Researcher: The target is ribosome maturation factor RimM from a Flavobacteriales bacterium: MSDNIYIGHVAKTHGLHGLFSVKLIGTKEFCEFCKKIRTIYTDDNFALNIQKTEINSNIFLKIKTKEINNKEEAKLILRKEIFIKKGEVLEIDELLEEQNRFINFKVINKEQKEIGIIKKIDYNRTQPIMMIKTKQDTILAPYIENFILEKDIKNKQIIVEFPDGLIETCAFND

The starting design is a 68-residue minibinder: MKIFFSKDKKSEKRREKIKEIIEIWLFLLNAFRLLIEREKDKGQDDPEKFREKLEKFTKYFKKKLKKV

This is the structural model for those sequences.
Amino acid sequence: MSDNIYIGHVAKTHGLHGLFSVKLIGTKEFCEFCKKIRTIYTDDNFALNIQKTEINSNIFLKIKTKEINNKEEAKLILRKEIFIKKGEVLEIDELLEEQNRFINFKVINKEQKEIGIIKKIDYNRTQPIMMIKTKQDTILAPYIENFILEKDIKNKQIIVEFPDGLIETCAFND
Amino acid sequence: MKIFFSKDKKSEKRREKIKEIIEIWLFLLNAFRLLIEREKDKGQDDPEKFREKLEKFTKYFKKKLKKV
Repeated sequence: MSDNIYIGHVAKTHGLHGLFSVKLIGTKEFCEFCKKIRTIYTDDNFALNIQKTEINSNIFLKIKTKEINNKEEAKLILRKEIFIKKGEVLEIDELLEEQNRFINFKVINKEQKEIGIIKKIDYNRTQPIMMIKTKQDTILAPYIENFILEKDIKNKQIIVEFPDGLIETCAFND
Repeated sequence: MKIFFSKDKKSEKRREKIKEIIEIWLFLLNAFRLLIEREKDKGQDDPEKFREKLEKFTKYFKKKLKKV
């Protein structure tokens, strides 16, 4: 279980010869690393051996596998979750390790006031979102370089400058 | 120093502020999608709460756009 890395789900089928697209969960960088994948697994642990990949957009990986050879077979895996094994692409392992590094980091503004603690970073296609826990709220905030002044890994904190009012607008009770 | 030079710098600052506003809008839309997904996962799908949050996001965006 801990060896499986979720990368996306089968979103579309293409043509008559078993071609399908996986909608990837990551950024453009993650998607580039996904080109190196040789074997993927469905959520029922069915191994699929990649013969050819192509990125048609920043988040869609178009795939031909040895096992899926016609439209009917491709439809059987439609909407299935897709995984790889840890170690399949070292750059993906490193990227995921980096993403997890910032969990439980403090978020501090430039006046040194604590905003909260990062509990999750939701990586999407182009702009990750931090989920920052405070005493009363959860705050959604953009995790983009324009707003990050410093990543202080040694002291486990990130120093930020968000646009005025953004944090207050994106706070919610959960 | 000519006013023309000052206006060239203000035009570039305005362009940068527009880029930032676009990033804010993209964030607000993605945050709204994330909120919807979380409420759907909890089985709490309340259109009125979503409409209220969307109005709050829209008001914030309009305020930022007005300063451009």

How does it sit?

Modeller: Two binder helices meet the target. The first carries I24, F27, A31 and L34 along a largely hydrophobic surface. The second sets K56, F57, Y60 and K64 against target residues D164 to C170. All structures and outcomes here are computed predictions, so real binding may differ.

Researcher: The first step is F27K. Binder F27 packs against target I129, L140, A141, P142, L166 and C170. Could this weaken the interaction?

Modeller: Yes, it likely does. No reliable pose emerges, probably because lysine brings a charge into a hydrophobic pocket. F27 stays.

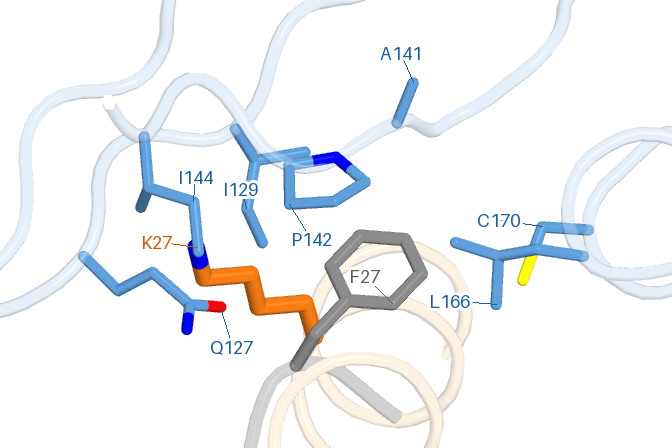
F27K overlaid on the earlier pose near target I129, P142 and L166, with the old side chain gray, the new one orange and target residues blue. These views use one predicted model apiece and draw its polar contacts as dashes; the text counts only contacts that most of the models share.

Researcher: F27E+K53R changes the same pocket residue, plus binder K53, which grazes target A171 and F172. Is it a downgrade?

Modeller: Yes, a large predicted downgrade, with no dependable pose. The pocket seems to suit neither charge, though K53R may contribute.

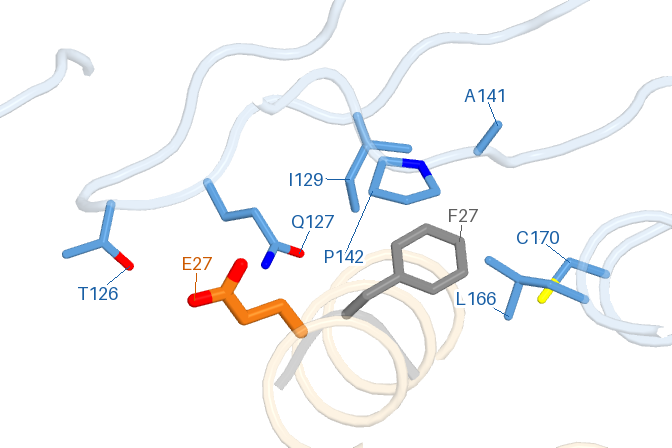
F27E overlaid on the earlier pose near target I129, P142 and C170.

Researcher: Binder R33 sits close to target K23, another positive residue. Does R33G lose or gain affinity?

Modeller: It gains predicted affinity and becomes the best design so far. G33 only brushes target R125, so the likely benefit is relief of charge repulsion. Binder E23 now packs against target I144 and binder L35 against target L140, while binder L34 trades target D122 for R125.

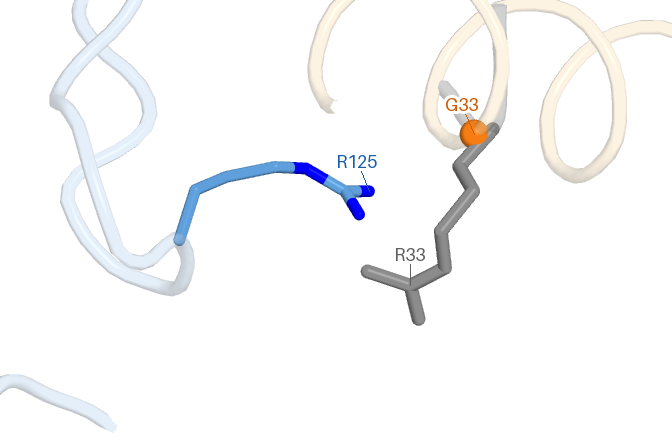
R33G beside target R125.

Researcher: On that new background, binder I24 rests on target P163, and binder L35 on target L140 and F172. Does I24E+L35I weaken or strengthen the grip?

Modeller: It weakens the modelled grip greatly, leaving the pose uncertain. Glutamate is a poor partner for proline's nonpolar ring, and isoleucine branches differently from leucine. Either could matter.

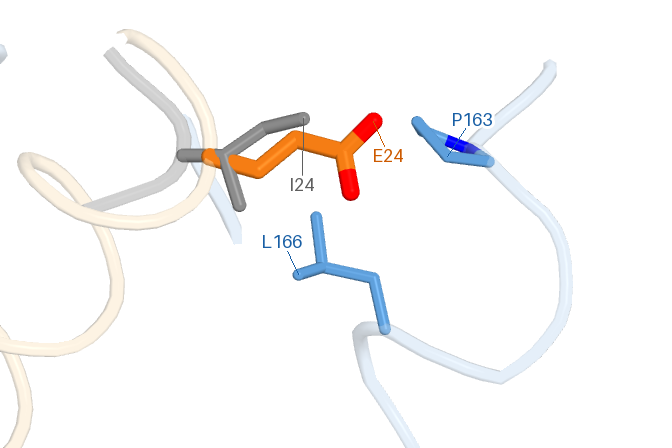
I24E near target P163 and L166.

Researcher: Besides filling its pocket, binder F27 hydrogen-bonds through its backbone to target Q127. Binder A31 touches target L140. Is F27Q+A31V bad news?

Modeller: Yes, predicted binding suffers badly, and no convincing pose forms. Even uncharged glutamine may be too polar for the pocket, although valine could also crowd target L140.

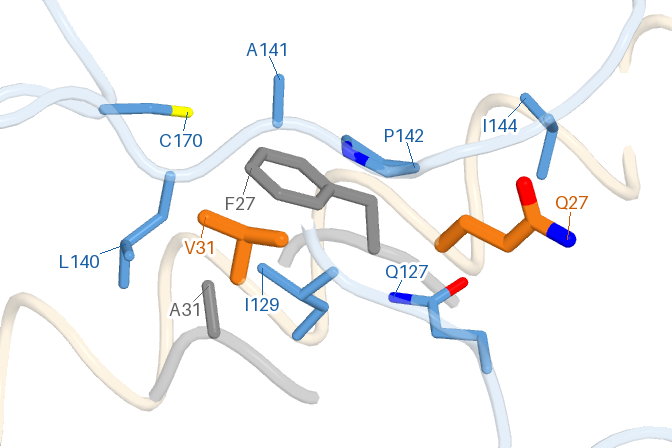
F27Q+A31V near target I129, L140 and P142.

Researcher: Binder Y60 hydrogen-bonds to the target backbone at D164 and L166 and packs against target G165, L166 and T169. Binder L35 covers target L140 and F172. Could L35R+Y60L weaken the interaction?

Modeller: Yes, it likely weakens it severely, and the placement becomes unreliable. Leucine lacks tyrosine's hydrogen-bonding hydroxyl, while arginine puts a charge on a nonpolar patch. Their effects can't be separated.

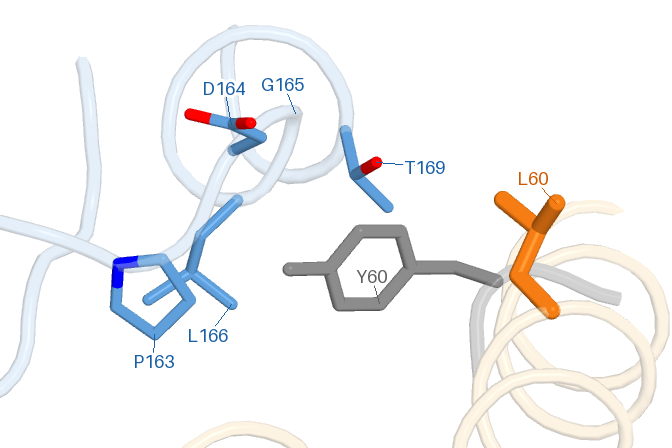
Y60L overlaid on the earlier pose near target D164, L166 and T169.

Researcher: Binder K56 leans on target T169, and binder K64 hydrogen-bonds to the backbone of target D164. Is K56R+K64E a downgrade?

Modeller: No, the prediction is essentially a lateral move, and it isn't kept. R56 hydrogen-bonds to the backbone of target T169, while E64 hardly reaches target P163 and D164. These positions may be tolerant, or a gain may offset a loss.

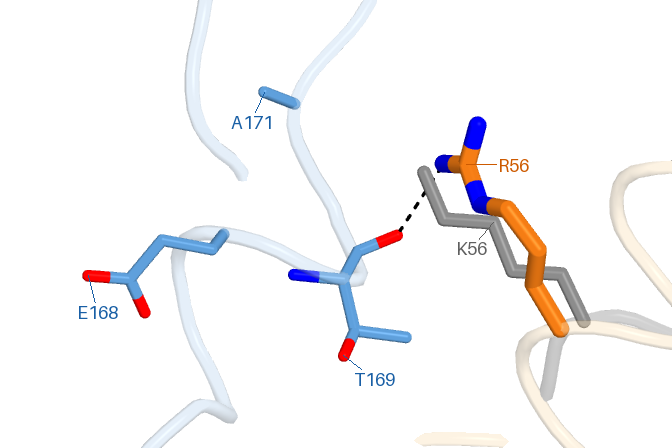
K56R near target E168, T169 and A171.

Researcher: Binder L34 packs against target R125, M131 and L140. Does L34H lose or gain affinity?

Modeller: It loses predicted affinity. H34 hydrogen-bonds to target D122 and packs against it and L140, but leaves R125 and M131. Binder N30 also loses its hydrogen bond to target T126. The new polar contact apparently can't repay those losses.

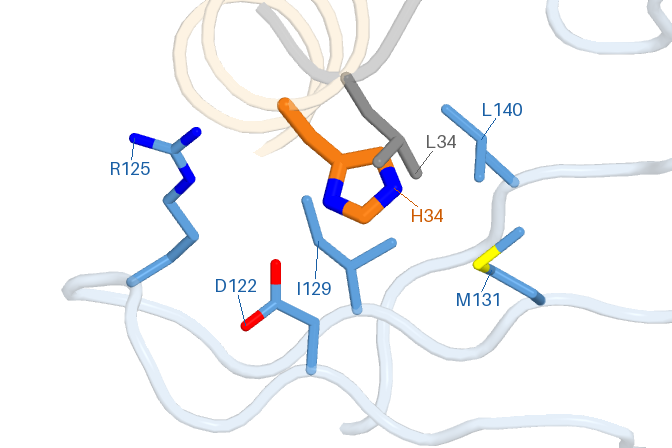
L34H near target D122, M131 and L140.

Researcher: Binder E37 forms a salt bridge with target R125, and binder F57 packs against target T169 and C170. Does E37W+F57L weaken or strengthen the grip?

Modeller: It weakens the computed grip. W37 finds no lasting partner, and the smaller L57 only skims T169 and C170. Binder L34 also slips off target R125, and binder L35 off target L140. Lost packing or the lost bridge could explain it.

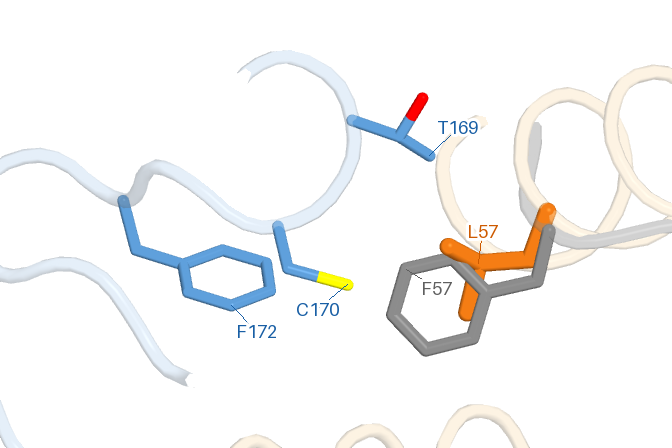
F57L near target T169, C170 and F172.

Researcher: E37M alone replaces that partner of target R125. Is it bad news?

Modeller: No, the predicted news is neutral, and the substitution isn't carried forward. M37 scarcely touches R125, so the bridge looks dispensable. That casts suspicion on F57L in the previous step, though tryptophan might cause trouble of its own.

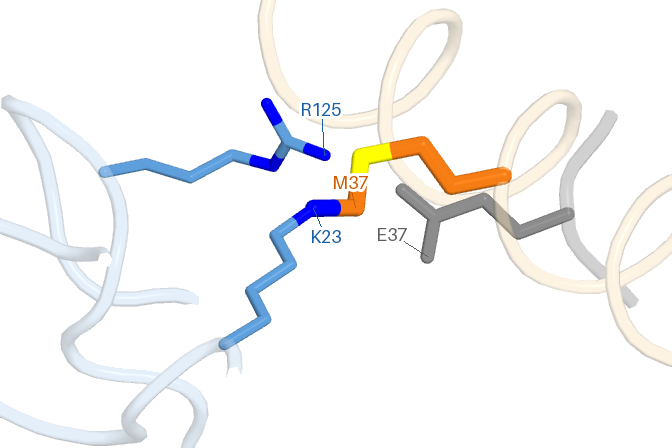
E37M near target K23 and R125.

Researcher: With binder A31 against target L140, and binder F57 against target T169 and C170, could A31K+F57P weaken the interaction?

Modeller: Yes, it likely weakens it sharply, with no trustworthy pose. Lysine is long and charged for alanine's spot, and proline both removes the aromatic ring and tends to disrupt helices.

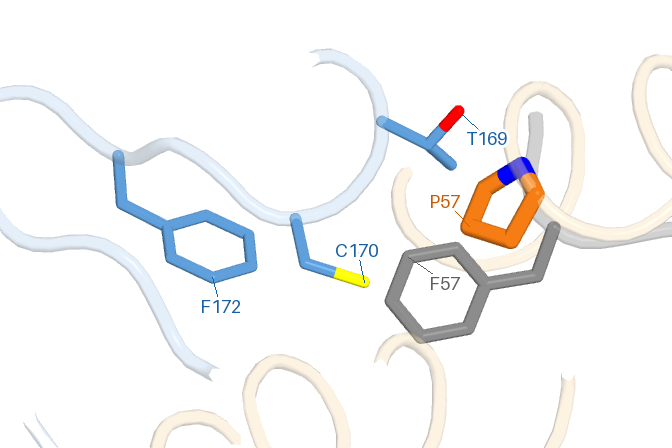
F57P overlaid on the earlier pose near target T169, C170 and F172.

Researcher: Binder N30 packs against target R125 and I129 and hydrogen-bonds to target T126. Binder L34 touches target R125, M131 and L140. Is N30S+L34F a downgrade?

Modeller: No, a predicted upgrade, and now the best design so far. F34 spreads across target K120, D122, I129, M131 and L140. S30 keeps touching target R125 and hydrogen-bonds to the backbone of target Q127. Binder E20 gains target P163, and binder E23 gains target N146 and F147. A large nonpolar ring plausibly suits this patch better than polar histidine, but serine may share the credit.

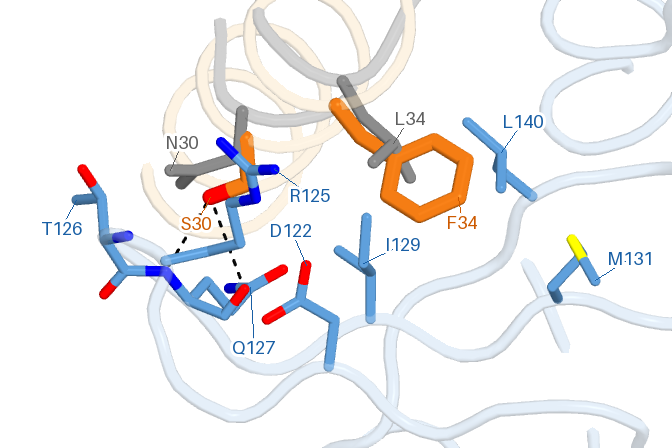
N30S+L34F near target R125, Q127, I129, M131 and L140.

Researcher: Building on that, S30Q+L35H replaces the serine contacting target R125 and Q127, and the leucine on target L140 and F172. Does it lose or gain affinity?

Modeller: It loses a great deal of predicted affinity. Q30 adds a hydrogen bond to the backbone of target T126, and binder K53 and K56 gain bonds to the target backbone too. But H35 keeps only target F172, binder E20 leaves target F147 and P163, and binder E23 leaves target I144. Again, extra hydrogen bonds seem not to replace packing.

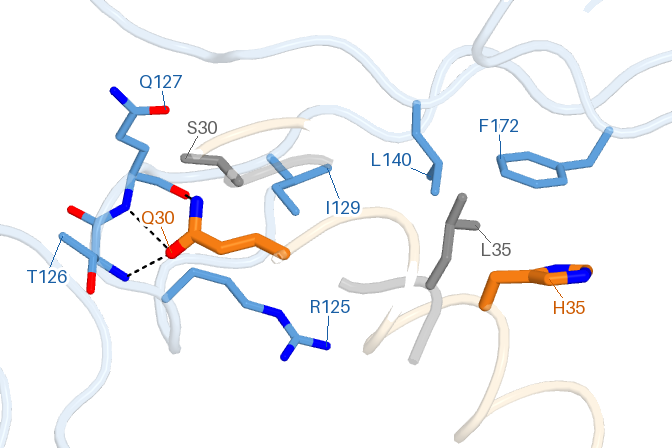
S30Q+L35H near target T126, Q127, L140 and F172.

Researcher: Binder E23 hydrogen-bonds to target Q127 and N146 and packs against target I144 and F147. Binder F50 has no consistent target contact. Does E23L+F50L weaken or strengthen the grip?

Modeller: It strengthens the modelled grip and becomes the best design so far. L23 keeps its backbone hydrogen bond to target Q127 and packs against target I144, N146 and F147. Binder Y60 gains packing on target D164, while binder E20 and R38 lose packing on target F147 and D174, respectively. Leucine probably suits its hydrophobic neighbours better than glutamate. L50 also stays clear of the target, so contacts can't explain any part it plays.

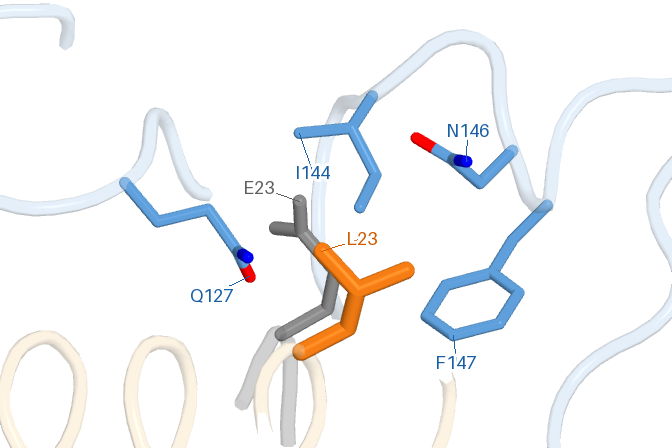
E23L near target Q127, I144, N146 and F147.

Researcher: Binder L35 still covers target L140 and F172, and binder Y60 lies along target D164 to L166 and T169. Is L35K+Y60W bad news?

Modeller: Yes, predicted binding suffers heavily, and no pose is convincing. Lysine charges a nonpolar contact, while tryptophan is bulkier than tyrosine and lacks its hydroxyl. Either may be responsible.

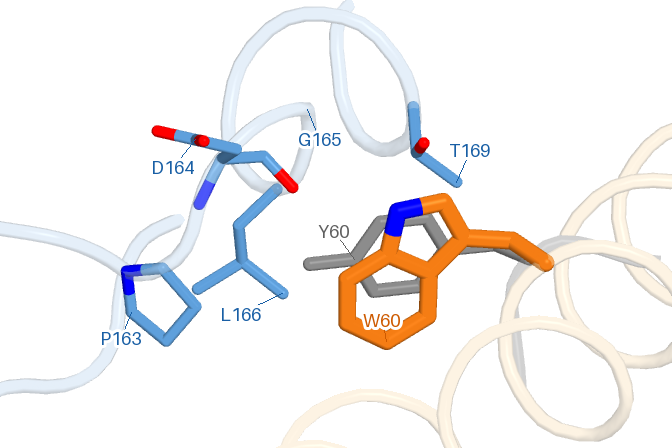
Y60W overlaid on the earlier pose near target D164, G165 and L166.

Researcher: Which design comes out best?

Modeller: The one carrying E23L+N30S+R33G+L34F+F50L. It has a confidently modelled interface and is predicted to bind far better than the start: MKIFFSKDKKSEKRREKIKEIILIWLFLLSAFGFLIEREKDKGQDDPEKLREKLEKFTKYFKKKLKKV

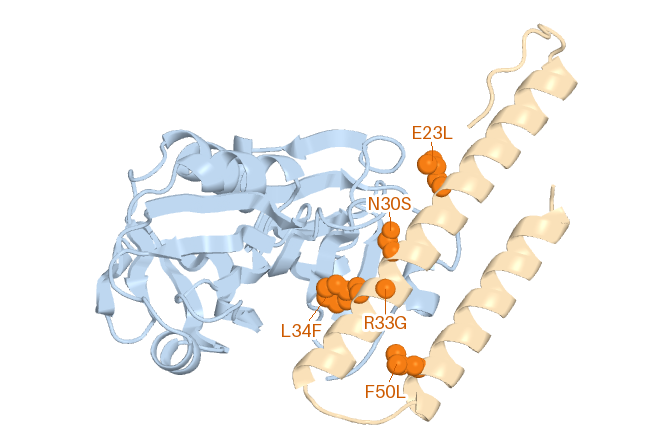
The whole final complex, with the target pale blue, the binder pale orange and side chains that differ from the start as orange spheres.

Researcher: What does this target want from a binder?

Modeller: The predictions favor a hydrophobic face on the first helix, centred on binder F27 in the pocket around target I129, P142 and L166. They favor binder L23 beside target I144 and F147, and binder F34 over target M131 and L140, together with small S30. Binder I24, A31 and L35, and the second helix's aromatic F57 and Y60, look worth keeping, though each changed only in paired substitutions. Binder positions 37, 56 and 64 appear more forgiving.

The predictions argue against a positive charge at binder position 33, near target K23, against charged or polar side chains on the hydrophobic face, and against trading packing for extra hydrogen bonds.